User: The target is a bacterial HicB-like antitoxin domain-containing protein, and the binder is an antibody Fv, its heavy chain (HC) and light chain (LC) each numbered sequentially.

Target: MRYTVVFSRCRDRGYQAYFPAFPEITVWYPTERQCRTAAPAALAVHLEGLRALGEPVPDDVEVVQSHVSVPV

Starting design: VH: QVHLVQSGAEVKEPGSSVTVSCKASGGTFSRATYSWVRQAPGQGLEWMGGIIPRYGYATSAQRFQGRVTFTADESTTTVYMDLSSLRSDDTAVYYCARPDPSLRGGFYSEFIQYLASWGQGTLVTVSS VL: EIVMTQSPATLSLSSGERATLSCRASRSVLIVLAWYQQKPGQAPRLLIYDASLRFTGFSARFAGSGSGTEFTLTISSLQSEDSAIYYCQQALNPLLLTFGQGTKVEIK

Folding the sequences together gives this model.
């Protein structure tokens, strides 16, 4: 089973991971390597919890990246 | 901060039952998972099971199935452990514990069970 | 059930020495591992979570490491107040937690 994850660099010299299908999960670590290691652990714990409760597991939400410009 | 206050020590006869209460304050009650962990004299920590009050969902470790029941009362923010058919090897300190969603750094899921808050413990003595 | 096994059972060291405590899981728990410190007559205290993150109230002398099935807690310069029993605990299965049997750390 596979879900989209987005890694982003934070303003305060850290990294976060975001799962579009699971906005309630947060992942935050000082380095990208730690964040990439923790992301599957966060998802695994969450899926185990949903399964135990008999709650539905959402479908993946895909991401399309783009840029927009604003006048300043 | 979450504070957990447990009911007082009990002395019980073999074959009887005991109820230990755990009143929570200072956090969100209904979405937290409350675990029960016991410790016999001179022994290690043994997870017994737990409850998620919002879902009314309770689970127990296999060795306690059929003897333990976990319940919650949202109006008093209290969780309960009922252990029946007591025997001398049930003599232990019983703790309630829960995670604290305010942990800084790392990852968070509502199901993560790092037990940051613990009650003071309740000694249950089963006389022989 | 994920069985957690700690070693050694007892670790007797002099003040200022480095203590190394081991925890092994019967199957991978990824990084979903906590360590607890318990002193006599007290409830356990959360010490380490996510295998390596230190909980508030503990000195930087405490460090956790590992992933998968092998984990280590290190106390870099043992102090008298560190005399306690230390437990590891997996939380990968959030509705079937398991603890190691504990490692007692004592000062000679």
């Amino acid at each position: 089973m596979r879900y989209t994850v987005v890694f982003s660099r934070c303003r305060d010299r850290g990294y976060q991971a975001y799962f579009p299908a699971f906005p309630e999960i947060t992942v935050w670590y000082p380095t990208e390597r730690q964040c990439r290691t923790a992301a599957p652990a966060a998802l695994a714990v969450h899926l185990e919890g949903l399964r135990a409760l008999g709650e539905p597991v959402p479908d993946d939400v895909e991401v399309v990246q783009s840029h927009v410009s604003v006048p300043v | 901060q979450v504070h957990l206050v447990q009911s007082g020590a009990e002395v019980k006869e073999p074959g009887s039952s005991v109820t230990v209460s755990c009143k929570a304050s200072g956090g969100t009650f209904s979405r937290a998972t409350y675990s029960w962990v016991r410790q016999a004299p001179g022994q290690g920590l043994e997870w017994m099971g737990g409850i998620i009050p919002r879902y009314g969902y309770a689970t127990s470790a296999q060795r306690f199935q059929g003897r333990v029941t976990f319940t919650a009362d949202e109006s008093t923010t209290t969780v309960y452990m009922d252990l029946s058919s007591l025997r001398s090897d049930d003599t232990a300190v019983y703790y309630c514990a829960r995670p604290d969603p305010s942990l800084r750094g790392g990852f968070y899921s509502e199901f993560i069970q790092y037990l940051a808050s613990w009650g003071q413990g309740t000694l249950v003595t089963v006389s022989s | 059930e994920i069985v957690m096994t700690q070693s050694p059972a007892t670790l007797s060291l002099s003040s200022g020495e480095r203590a190394t405590l081991s925890c092994r899981a019967s199957r991978s728990v990824l990084i979903v591992l906590a360590w607890y410190q318990q002193k006599p007559g007290q409830a356990p205290r959360l010490l380490i979570y996510d295998a390596s993150l230190r909980f508030t109230g503990f000195s930087a002398r405490f460090a956790g490491s590992g992933s998968g099935t092998e984990f280590t807690l290190t106390i870099s310069s043992l102090q008298s107040e560190d005399s306690a029993i230390y437990y590891c605990q997996q939380a990968l299965n959030p509705l079937l937690l398991t603890f190691g049997q504990g490692t007692k750390v004592e000062i000679k």

Expert: All the structures and binding outcomes here are predicted by a model, and none is measured in an assay.

User: HC Gly106, in CDR-H3, forms a backbone-to-backbone hydrogen bond with the target's Trp28. Does G106R weaken or strengthen binding?

Expert: It weakens predicted binding greatly, and the model cannot place the antibody reliably. There may be no room for arginine where the loop meets this target strand.

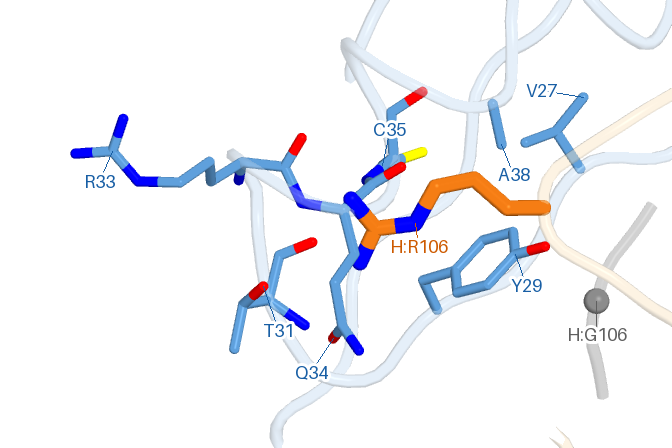
HC G106R overlaid on the earlier pose near target Val27, Tyr29 and Gln34, with the old side chain gray, the new one orange and target residues blue. Each close-up shows one of several predicted models, with close polar atoms joined by dashes; the text counts only contacts that most of the models share.

User: LC Leu30, in CDR-L1, rests against the target's helical Ala41. Should L30E be avoided?

Expert: Yes, predicted binding drops. Glu30 still touches Ala41 and hydrogen-bonds to its backbone, but that probably doesn't repay putting a charge against a nonpolar patch.

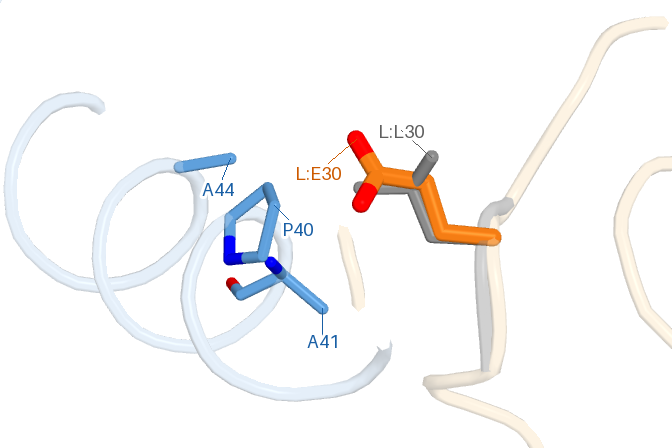
LC L30E with target Pro40, Ala41 and Ala44.

User: HC Phe111, in CDR-H3, covers His46, Gly49, Leu50 and Leu53 on the target helix. Is F111G harmful or helpful?

Expert: Very harmful, the predictions suggest, and the binding position becomes uncertain. The target's Gly49 presumably leaves a hollow that a ring can fill and another glycine cannot.

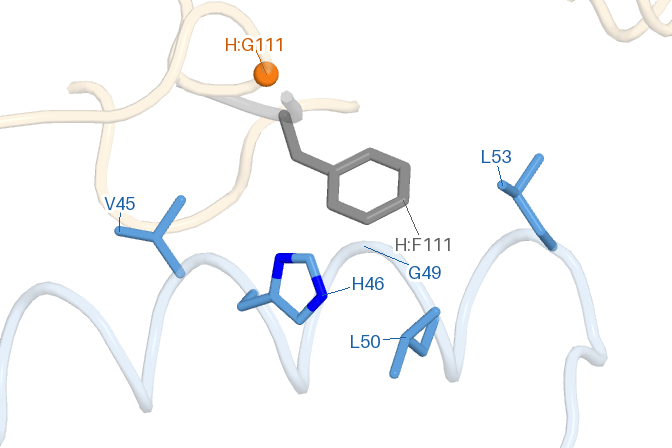
HC F111G overlaid on the earlier pose by target His46, Gly49, Leu50 and Leu53.

User: With HC Phe111 on that same patch, what's F111H likely to do to binding?

Expert: Likely diminish it sharply, again without a dependable model of the complex. Histidine is a ring too, but perhaps too small and polar for a surface lined with leucines.

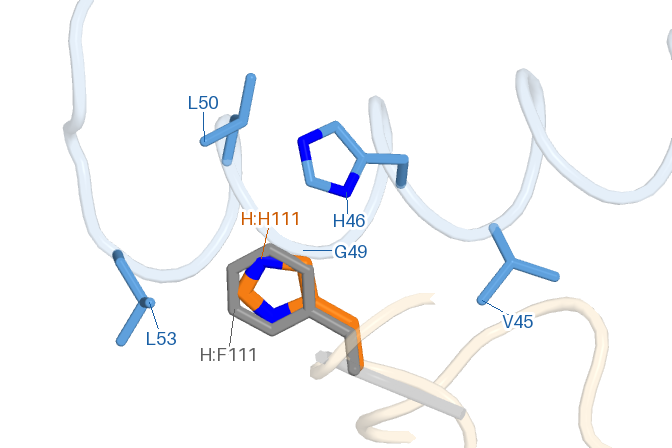
HC F111H with target His46, Gly49, Leu50 and Leu53.

User: Back at LC Leu30, against the target's Ala41, how does L30F look for binding?

Expert: Poor; predicted binding deteriorates. Phe30 keeps that contact, but HC Phe107 loses the target's Val45, and LC Leu53 loses the target's Tyr29. The bulkier ring may nudge the antibody out of register.

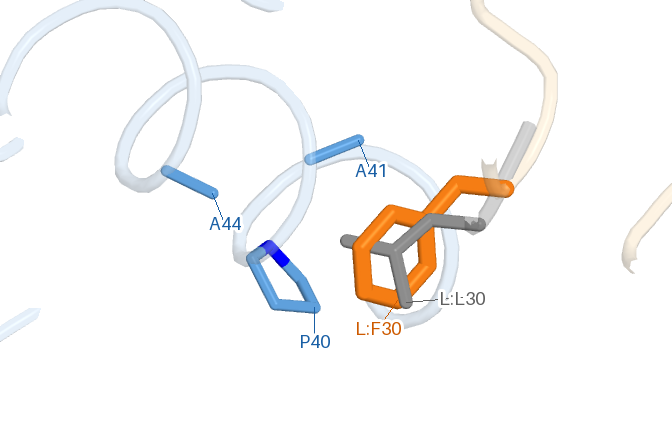
LC L30F with target Pro40, Ala41 and Ala44.

User: HC Ile112, in CDR-H3, leans on Val45 of the target helix. Does I112G weaken or strengthen binding?

Expert: It weakens it heavily in the prediction, leaving no trustworthy placement. Removing the side chain probably opens a hydrophobic gap beside Val45.

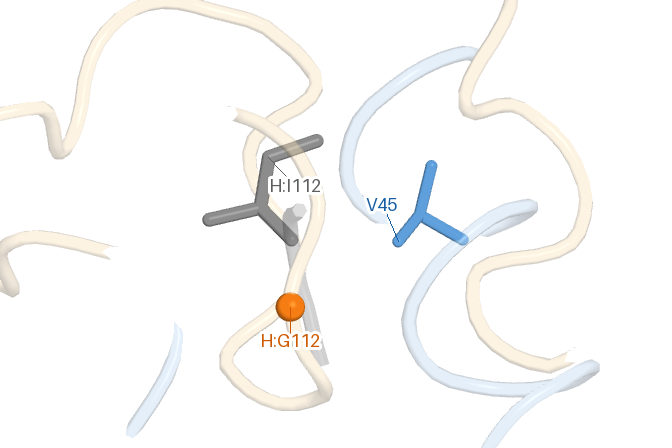
HC I112G overlaid on the earlier pose by target Val45.

User: HC Tyr108, also in CDR-H3, pairs its backbone with that of the target's Thr26. Should Y108E be avoided?

Expert: Yes, predicted binding drops steeply, and the docking becomes unreliable. A backbone bond alone doesn't explain that. The ring may support the loop, or glutamate may repel the target's nearby Glu24.

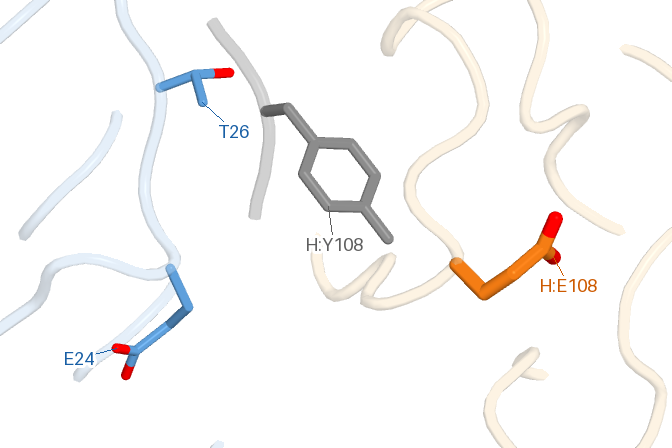
HC Y108E overlaid on the earlier pose by target Glu24 and Thr26.

User: Returning to HC Ile112 and the target's Val45, is I112L harmful or helpful?

Expert: Helpful, according to the predictions, so this becomes the best design so far. Leu112 touches the same valine, so the contacts don't explain the gain. Leucine keeps the hydrophobic bulk that glycine lacked, and its branching may fit better.

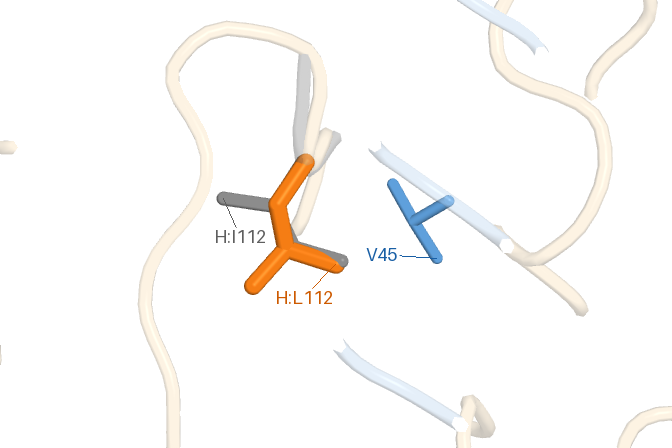
HC I112L with target Val45.

User: HC Gly106 still has its backbone bond to the target's Trp28. What's G106H likely to do to binding?

Expert: Likely diminish it a great deal. His106 keeps the bond and adds contact with the target's Trp28 and Tyr29, but LC Leu53 loses Tyr29. Taken with arginine, this suggests a need for glycine's small size or backbone freedom.

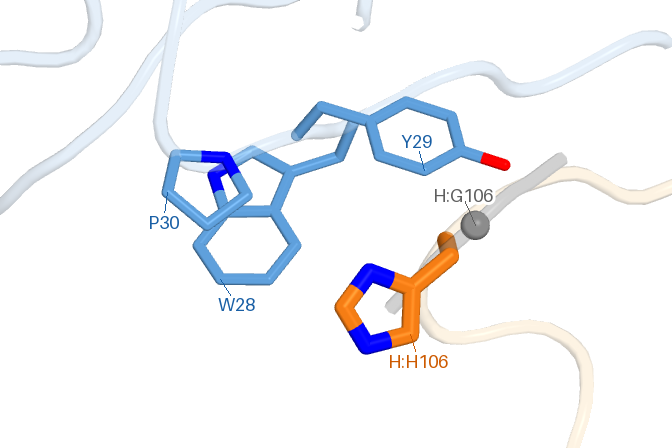
HC G106H with target Trp28, Tyr29 and Pro30.

User: Its neighbor HC Gly105 only grazes the target's Trp28. How does G105Y look for binding?

Expert: Promising: predicted binding improves, and the swap joins Leu112 in the best design so far. Tyr105 lies against the target's Arg13, Trp28, Tyr29 and Pro30, and hydrogen-bonds to Arg13's backbone. HC Arg104 gains hydrogen bonds with the target's Asp12 and Arg13, and HC Tyr57 with the target's Ala52 backbone. The ring seems to cover unused surface and settle the loop.

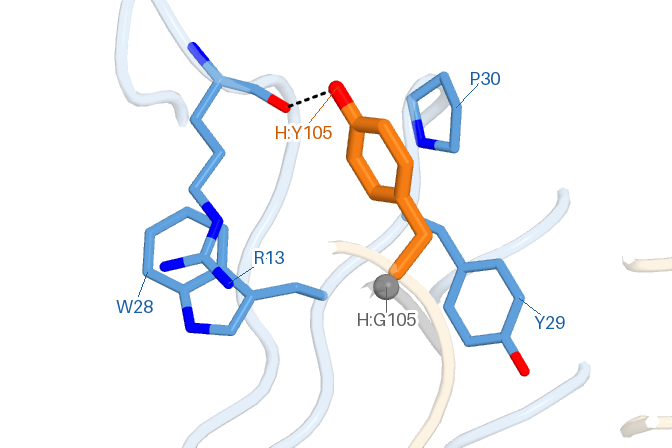
HC G105Y with target Arg13, Trp28, Tyr29 and Pro30.

User: HC Ser109, in CDR-H3, touches and hydrogen-bonds to the target's His46. Does S109T weaken or strengthen binding?

Expert: It strengthens predicted binding and is carried forward. Thr109 nestles against the target's Ile25 and His46. The hydrogen bond to His46 disappears, as does HC Tyr57's to Ala52, so the added methyl's nonpolar fit plausibly outweighs them.

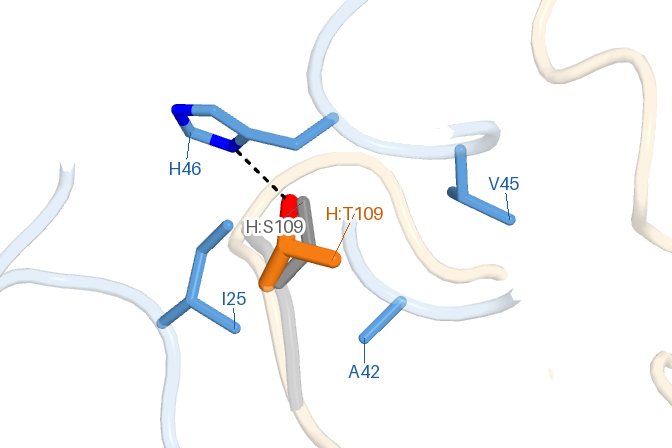
HC S109T with target Ile25, Ala42, Val45 and His46.

User: HC Phe111 still spans the target's His46, Gly49, Leu50 and Leu53. Should F111Y be avoided?

Expert: Not necessarily; it's predicted to be neutral against the best design so far, which keeps phenylalanine. Tyr111 covers the same residues. Given glycine and histidine, the six-membered ring appears to be what matters.

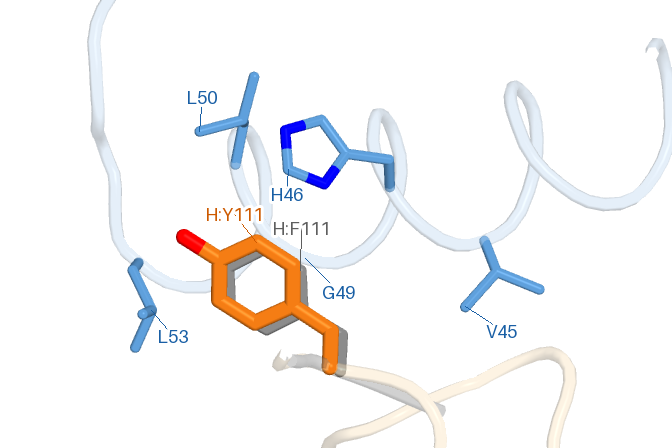
HC F111Y with target His46, Gly49, Leu50 and Leu53.

User: HC Tyr105 now contacts the target's Arg13, Trp28, Tyr29 and Pro30. Is the reversal, Y105G, harmful or helpful?

Expert: Harmful, the model indicates. Gly105 merely brushes Trp28, and HC Arg104 loses its hydrogen bonds to the target's Asp12 and Arg13. An unfavorable closeness between the two positive arginines also goes, apparently without making up for the losses.

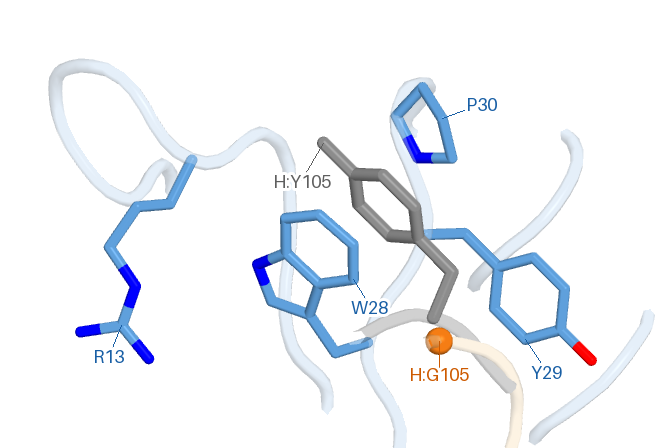
HC Y105G with target Arg13, Trp28, Tyr29 and Pro30.

User: HC Glu110, in CDR-H3, has no consistent contact with the target. What's E110P likely to do to binding?

Expert: Likely nothing, so glutamate stays. Pro110 reaches the target's His46, and HC Arg104 settles against the target's Arg13. The loop seems to tolerate proline without profiting from these contacts.

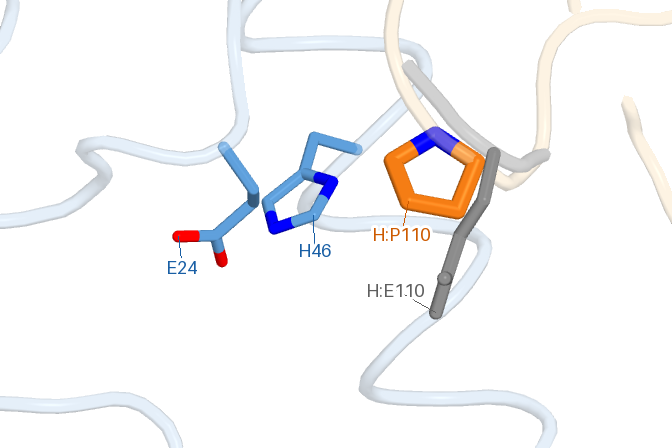
HC E110P with target Glu24 and His46.

User: HC Tyr105 holds the target's Arg13 backbone while lying along Trp28 through Pro30. How does Y105M look for binding?

Expert: Poor; computed binding deteriorates. Met105 keeps the target's Trp28, Tyr29 and Pro30 but loses Arg13, and HC Arg104's hydrogen bonds vanish, as with glycine. Hydrophobic cover alone seems insufficient without tyrosine's link to Arg13.

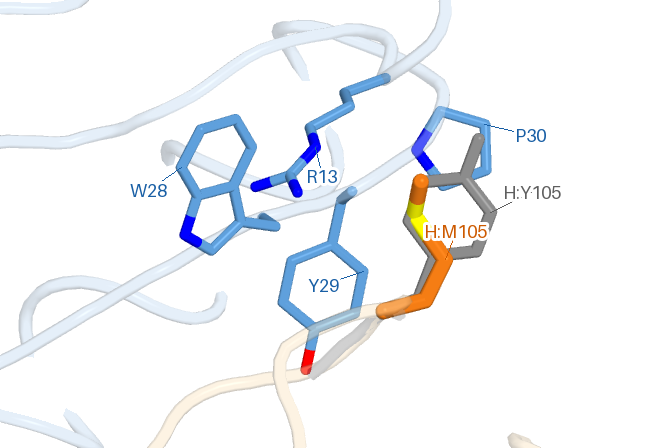
HC Y105M with target Arg13, Trp28, Tyr29 and Pro30.

User: HC Tyr108 remains backbone-paired with the target's Thr26. Does Y108W weaken or strengthen binding?

Expert: Neither; predicted binding is steady, and tyrosine stays. Trp108 keeps the same bond. Another aromatic apparently supplies whatever glutamate could not.

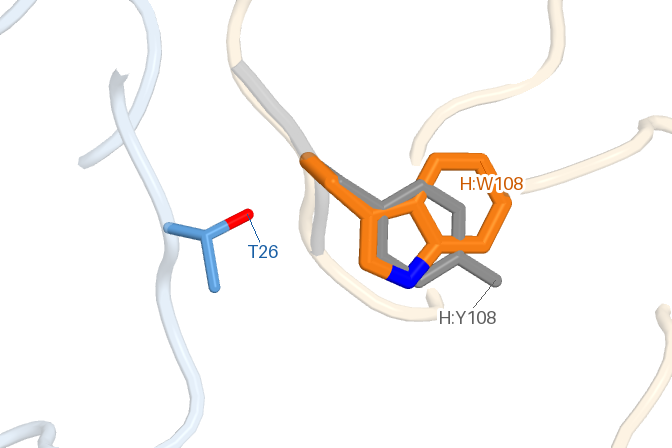
HC Y108W with target Thr26.

User: Which design is best overall?

Expert: The one with HC G105Y+S109T+I112L, which is predicted to bind far better than the start.

Final design: VH: QVHLVQSGAEVKEPGSSVTVSCKASGGTFSRATYSWVRQAPGQGLEWMGGIIPRYGYATSAQRFQGRVTFTADESTTTVYMDLSSLRSDDTAVYYCARPDPSLRYGFYTEFLQYLASWGQGTLVTVSS VL: EIVMTQSPATLSLSSGERATLSCRASRSVLIVLAWYQQKPGQAPRLLIYDASLRFTGFSARFAGSGSGTEFTLTISSLQSEDSAIYYCQQALNPLLLTFGQGTKVEIK

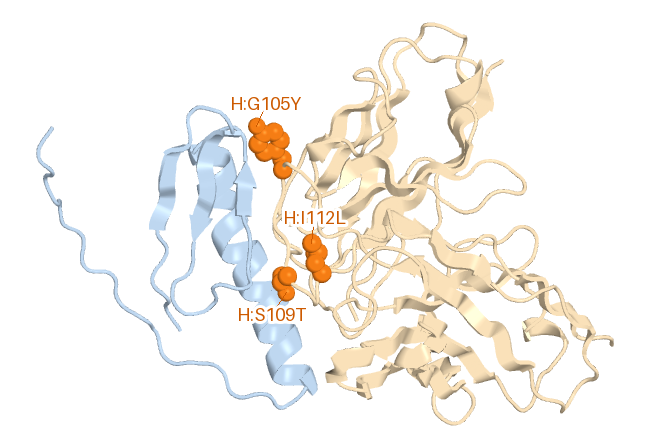
The final complex, with the target pale blue, the antibody pale orange and the changed side chains as orange spheres.

User: What does this target want from a binder?

Expert: The predictions favor a CDR-H3 that pairs its backbone with the target strand at Thr26 and Trp28 while laying nonpolar side chains on the helix. Along the strand, that means tyrosine at HC 105 reaching the target's Arg13, glycine at HC 106 and an aromatic at HC 108. Toward the helix, it means threonine at HC 109, phenylalanine or tyrosine at HC 111, and leucine at HC 112 and LC 30. HC Phe107, against the target's Val27, Ala41, Ala42 and Val45, also looks central, though it was never swapped.

The predictions disfavor bulky residues at HC 106, glycine or methionine at HC 105, glutamate at HC 108, glycine or histidine at HC 111, glycine at HC 112, and glutamate or phenylalanine at LC 30. Extra contacts or hydrogen bonds alone do not guarantee better predicted binding.